Biochemist: The target is a pentatricopeptide repeat-containing protein from Lamiales.

Target sequence: MTNRCKALMKQIICFSAENKSLSLKLAAWVKSTSPRRTDWLSVLKELERLNHPLYFEVAEHAFTEESFEANIRDYTKIIHCYSKENRLREAENALTAMKNRGFVCDQVTLTALIHMYSKAGNLKLRGRYI

Starting minibinder: SEREAFRRVPPKIRPLKRAIKEIKDPDLRRKALEHVRESVESIENPELREYAARLFEKLKRKLQ

Structural biologist: All structures and binding effects here are inferred by computation, not observed in experiments.

Biochemist: What's the binding outcome of K24Y/L28T in the binder?

Structural biologist: A large predicted reduction, so the starting design remains the incumbent. Binder K24 has no steady partner, while L28 rests against target Y117. Smaller, more polar threonine may cover that ring poorly, but the mutant can't be placed reliably, and either mutation could be responsible.

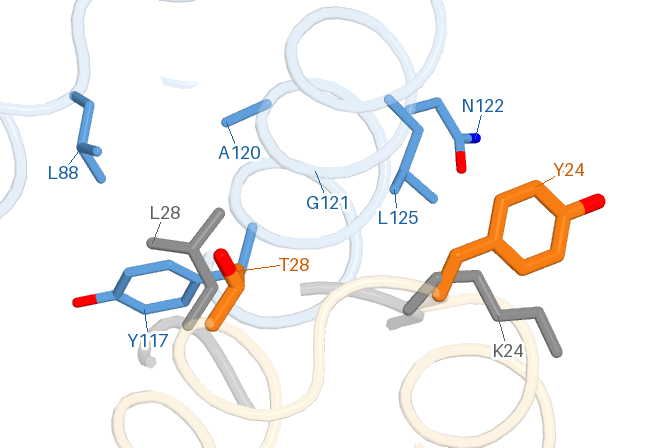
K24Y/L28T near target L88, Y117 and L125, with old side chains gray, new ones orange and target residues blue. These views use one predicted model apiece and draw its polar contacts as dashes; a bond that most other predictions lack is treated as absent in the text.

Biochemist: Is I23Y/V36W expected to enhance or reduce affinity?

Structural biologist: It's expected to reduce it sharply. Binder I23, in the loop between helices 1 and 2, nestles against target I114, Y117 and S118, while binder V36 grazes target L110 and I114. No convincing complex emerges, perhaps because the large rings crowd this surface.

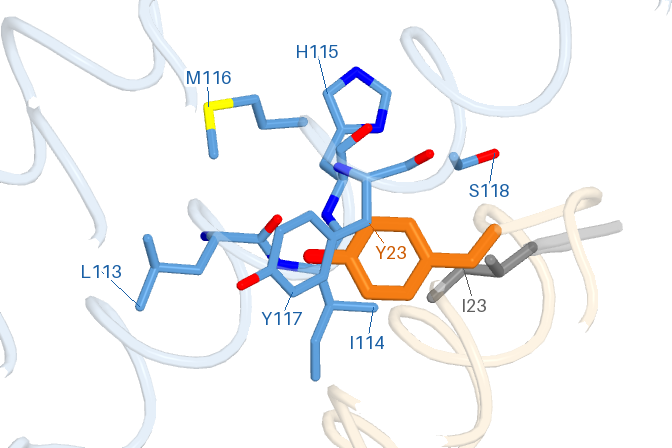
I23Y overlaid on the incumbent's pose, beside target I114, Y117 and S118.

Biochemist: Is L16F/L28I an improvement over the incumbent?

Structural biologist: No, it's predicted to be a big step backward. Binder L16, in helix 1, meets target L110 and T111, and binder L28 meets target Y117. Both replacements stay hydrophobic, suggesting that shape matters, though the mutant's placement is too uncertain to tell.

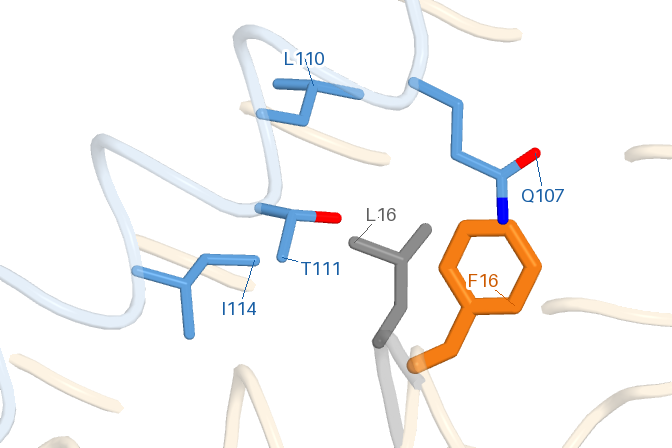
L16F superimposed on the incumbent's pose, near target L110 and T111.

Biochemist: Is I23N/K31E going to bind the target worse?

Structural biologist: Yes, far worse in the prediction, with no dependable binding mode. Binder K31, in helix 2, forms a salt bridge with target E92 and leans on Y117. Glutamate would probably repel E92, while asparagine puts a polar amide into the loop's largely hydrophobic contact.

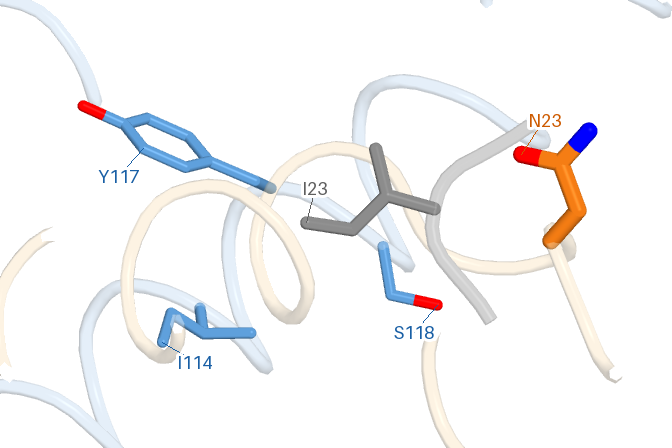
I23N laid over the incumbent's pose, with target I114, Y117 and S118.

Biochemist: What does I23V/L28Q do to binding?

Structural biologist: It greatly reduces predicted binding and leaves the new contacts unresolved. Both original side chains touch target Y117. Every L28 replacement so far accompanies a steep drop, hinting that leucine suits that spot, although none comes alone.

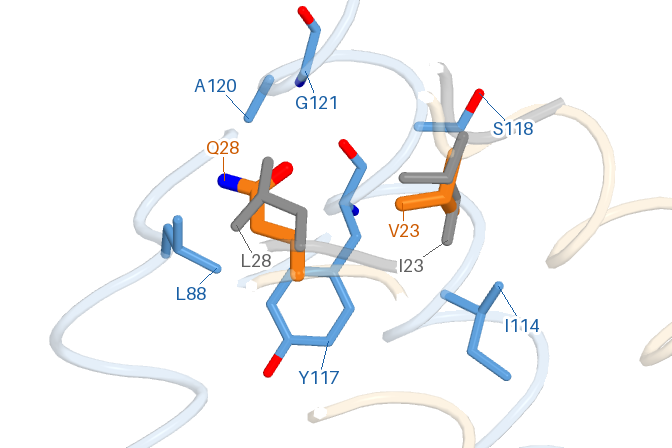
I23V/L28Q beside target I114, Y117 and S118.

Biochemist: Should K12R/K31D raise or lower affinity?

Structural biologist: It's expected to lower it greatly, and the mutant finds no clear seat. Binder K12 contacts target Q107, and arginine preserves its charge. I suspect K31D more, since it again puts an acid opposite target E92.

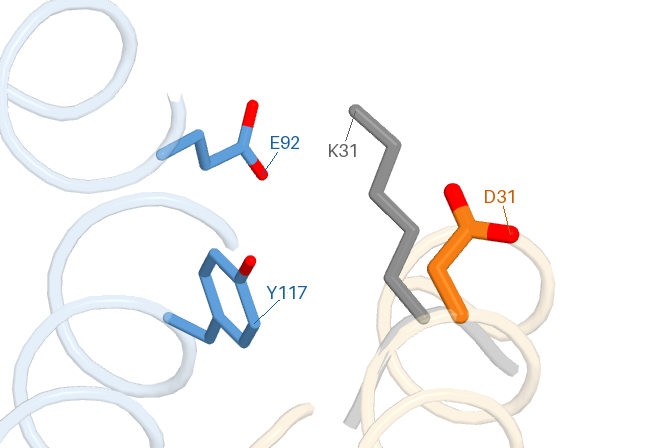
K31D overlaid on the incumbent's pose, near target E92 and Y117.

Biochemist: Does I23Q/E38Q improve on the incumbent?

Structural biologist: No, it's a major predicted setback. Glutamine makes the loop's hydrophobic contact polar and removes the charge that pairs binder E38 with target K99. Either could hurt, and there's no trustworthy mutant complex to inspect.

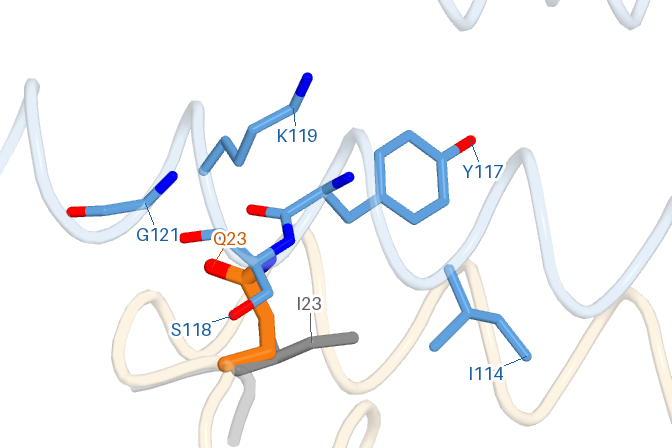
I23Q superimposed on the incumbent's pose, beside target I114, Y117 and S118.

Biochemist: Will K12E/I23V bind worse?

Structural biologist: No, about equally by prediction, so the incumbent stays. Binder E12 still touches target Q107 and keeps the backbone hydrogen bond, which needs no particular side chain. Binder V23 retains target Y117 and S118 but gives up I114, which binder A32 picks up. Valine seems tolerable, pointing to L28Q as the likelier problem in I23V/L28Q.

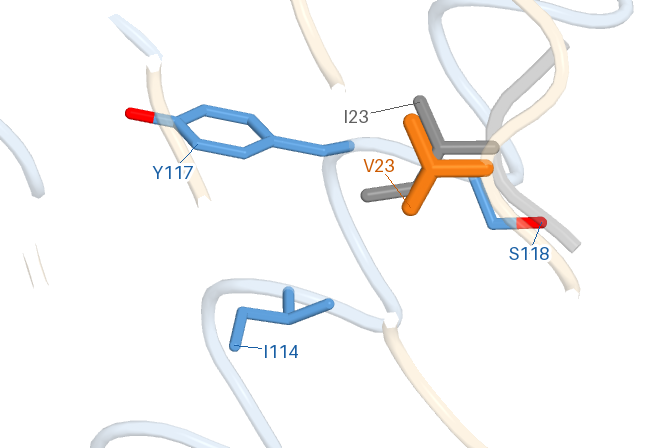
I23V with target I114, Y117 and S118.

Biochemist: What's the outcome of E22I/H35F?

Structural biologist: A large reduction in computed binding. Binder E22 hydrogen-bonds through its backbone to target S118. Binder H35 lies against target L95 and Y117 and hydrogen-bonds to K99 and Y117. Both replacements remove polar groups, but without a credible mutant structure, the cause stays open.

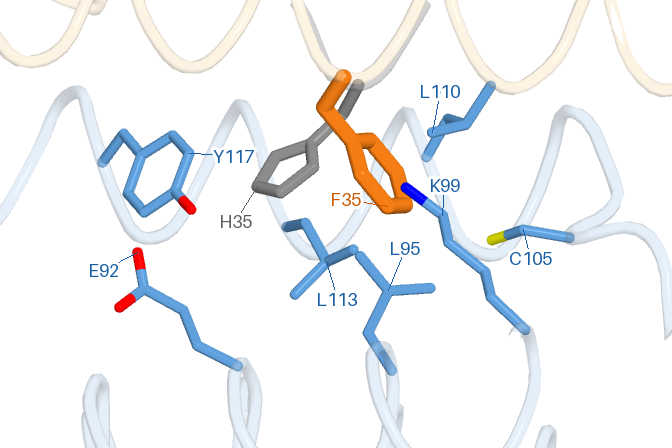
H35F laid over the incumbent's pose, among target L95, K99 and Y117.

Biochemist: Is S39F expected to be affinity-enhancing or affinity-reducing?

Structural biologist: It's expected to be enhancing, and this mutant becomes the incumbent. Binder S39, in helix 2, hydrogen-bonds to the backbone of target C105. Phenylalanine gives that up and spreads across target D106, Q107 and L110. The added buried surface plausibly outweighs both the lost bond and binder I23's lost contact with target I114.

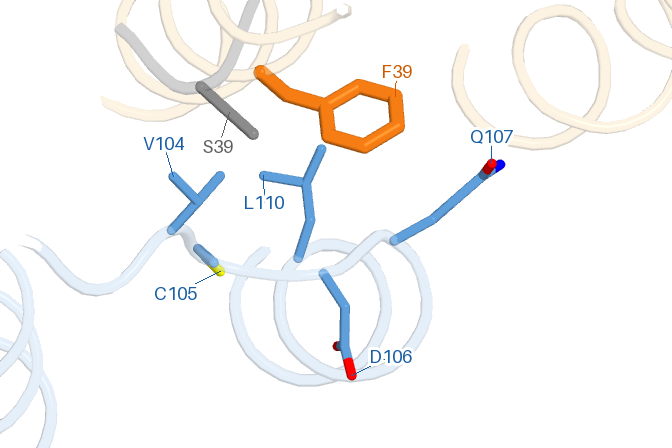
S39F beside target C105, D106, Q107 and L110.

Biochemist: Is I20V/H35W an improvement over that new incumbent?

Structural biologist: No, it's a predicted step backward. Binder position 20 still touches target I114. Binder W35 keeps histidine's contacts with target L95 and Y117, including the Y117 hydrogen bond, and adds L110 and L113. Elsewhere, binder L28 loses target L88, but other packing grows, so the contacts don't readily explain the decline.

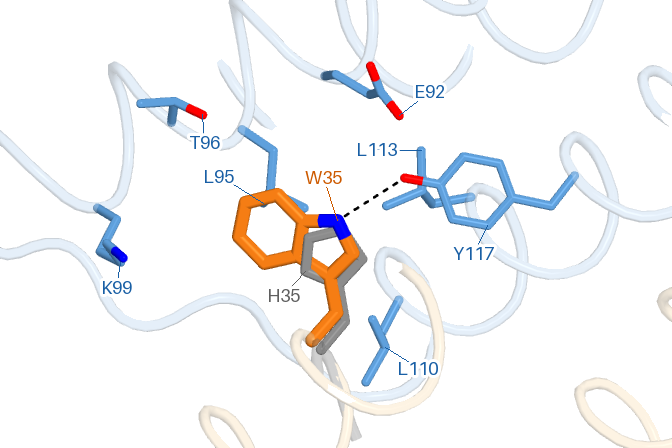
H35W among target L95, L110, L113 and Y117.

Biochemist: Is I23V/E38D going to bind worse?

Structural biologist: No, it's predicted to bind better, and both mutations join S39F in the incumbent. Binder V23 keeps target Y117 and S118. The shorter D38 preserves the salt bridge to target K99 and now also sits snugly against it. Binder L16 gains target Q107 and binder A32 gains target I114, while contacts with target L88 and L125 disappear. Shorter side chains may let the helices settle differently, but neither mutation earns sole credit.

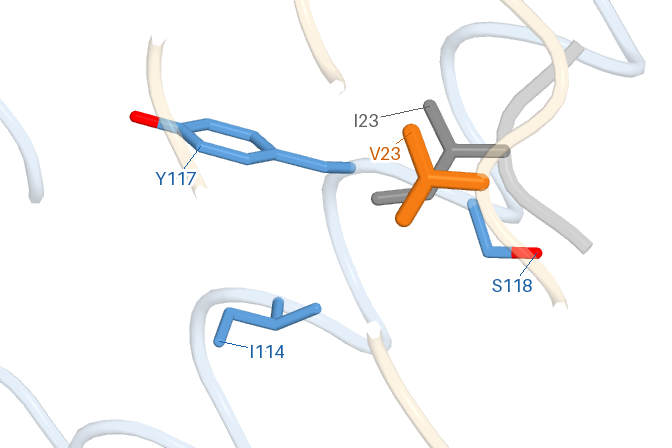
I23V next to target I114, Y117 and S118.

Biochemist: What's the binding outcome of A19L/I20L?

Structural biologist: No meaningful predicted shift, so neither is kept. Both helix 1 positions still touch target I114. Binder L19 adds target T111 and binder V36 gains target L110, but the binder's L16 and A32 lose contacts. The packing seems merely redistributed.

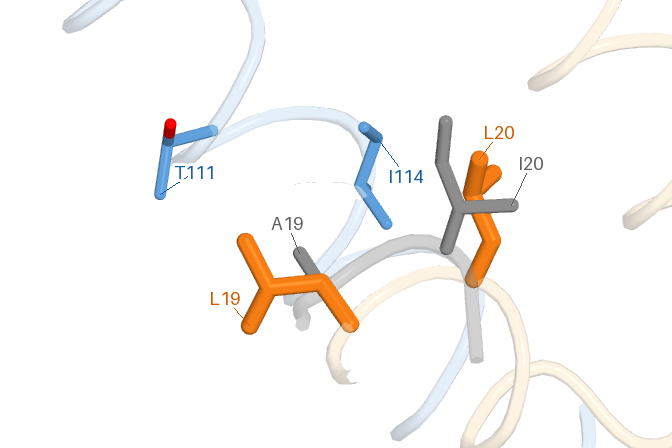
A19L/I20L beside target T111 and I114.

Biochemist: Would D38N/F39V strengthen or weaken binding?

Structural biologist: It's expected to weaken it. Neutral N38 loses the salt bridge and only brushes target K99. Binder V39 skims target C105 and L110, whereas phenylalanine presses against Q107 and L110. Binder H35 also loses its hydrogen bond to target K99. Lost charge and lost bulk may both contribute.

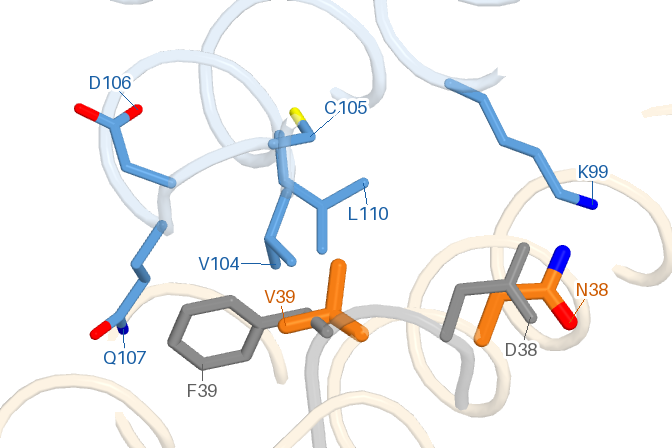
D38N/F39V near target K99, C105, Q107 and L110.

Biochemist: Does P15V/H35W improve on the incumbent?

Structural biologist: Yes, it's a predicted improvement, and both are carried forward. Binder P15 hardly reaches target Q107 and T111, whereas valine settles against Q107. Binder W35 keeps target L95 and Y117 and adds L113 and I114, giving up histidine's L110 contact and hydrogen bonds. A few neighboring contacts also go. The broad ring plausibly suits this hydrophobic patch, but given I20V/H35W, the gain may depend on V15 or the changed background.

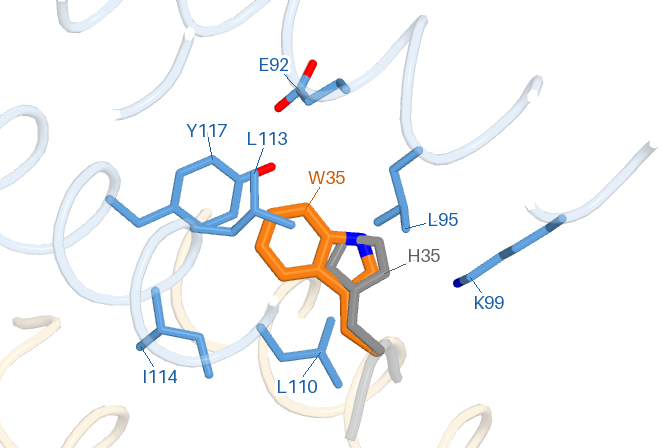
H35W surrounded by target L95, L113, I114 and Y117.

Biochemist: Will V15N/D27Y bind the target worse?

Structural biologist: No, about equally as modelled, and the incumbent stands. Binder N15 touches target Q107 as valine does, and binder position 27 has no lasting contact either way. Binder W35 trades target I114 for T96 and a hydrogen bond to Y117, with no evident net benefit.

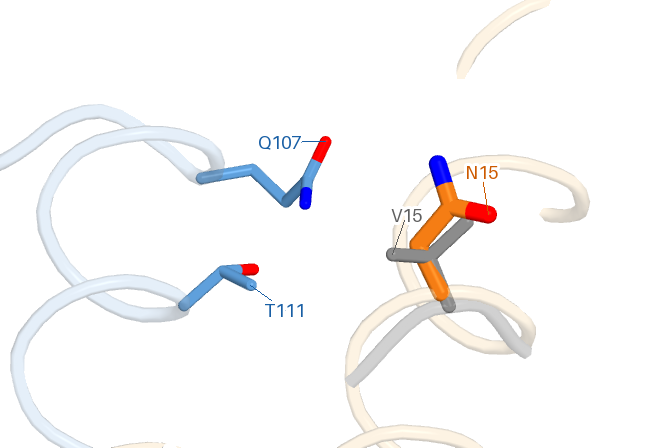
V15N near target Q107 and T111.

Biochemist: What does K12Q do to binding?

Structural biologist: No meaningful shift is predicted, so lysine stays. Either side chain rests against target Q107. Together with K12E/I23V, this suggests that charge matters little there.

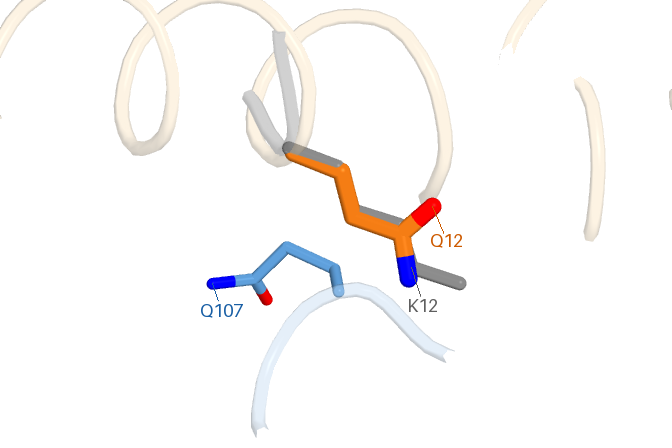
K12Q beside target Q107.

Biochemist: Which design is best overall?

Structural biologist: The one carrying P15V/I23V/H35W/E38D/S39F. It's predicted to bind far better than the start, with a confidently modelled interface.

Final sequence: SEREAFRRVPPKIRVLKRAIKEVKDPDLRRKALEWVRDFVESIENPELREYAARLFEKLKRKLQ

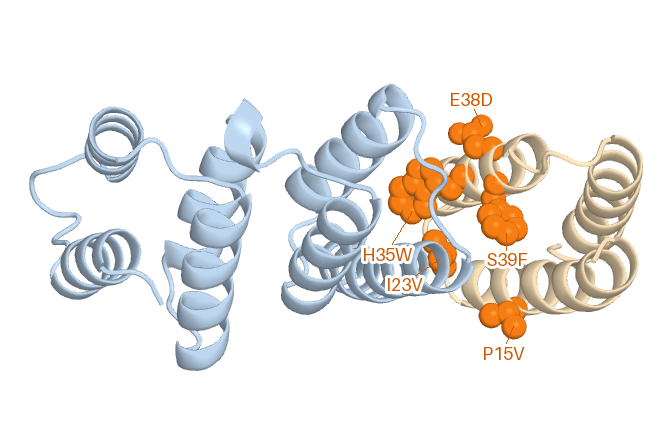
The whole final complex, with the target pale blue, the binder pale orange and side chains that differ from the start as orange spheres.

Biochemist: So what does this target want from a binder?

Structural biologist: The predictions favor hydrophobic coverage of the target helix bearing L110, L113, I114 and Y117. The binder supplies L16, A19 and I20 from helix 1, V23 from the loop, and L28, A32, W35 and F39 from helix 2. Phenylalanine at 39 has the clearest support, because it helps as a lone mutation, while tryptophan at 35 appears in both a gain and a loss.

Around that core, they favor complementary charges: binder K31 opposite target E92, and an acid at binder 38 opposite target K99. Binder D25 also pairs with target K124, though its importance is untested. Binder positions 12 and 15, beside target Q107, seem more permissive.

They argue against an acid at binder 31, an amide or bulky aromatic at 23, replacing the leucines at 16 and 28, and shrinking 39 while neutralizing 38. Those cautions all come from paired mutations, so the blame on any one position remains an inference.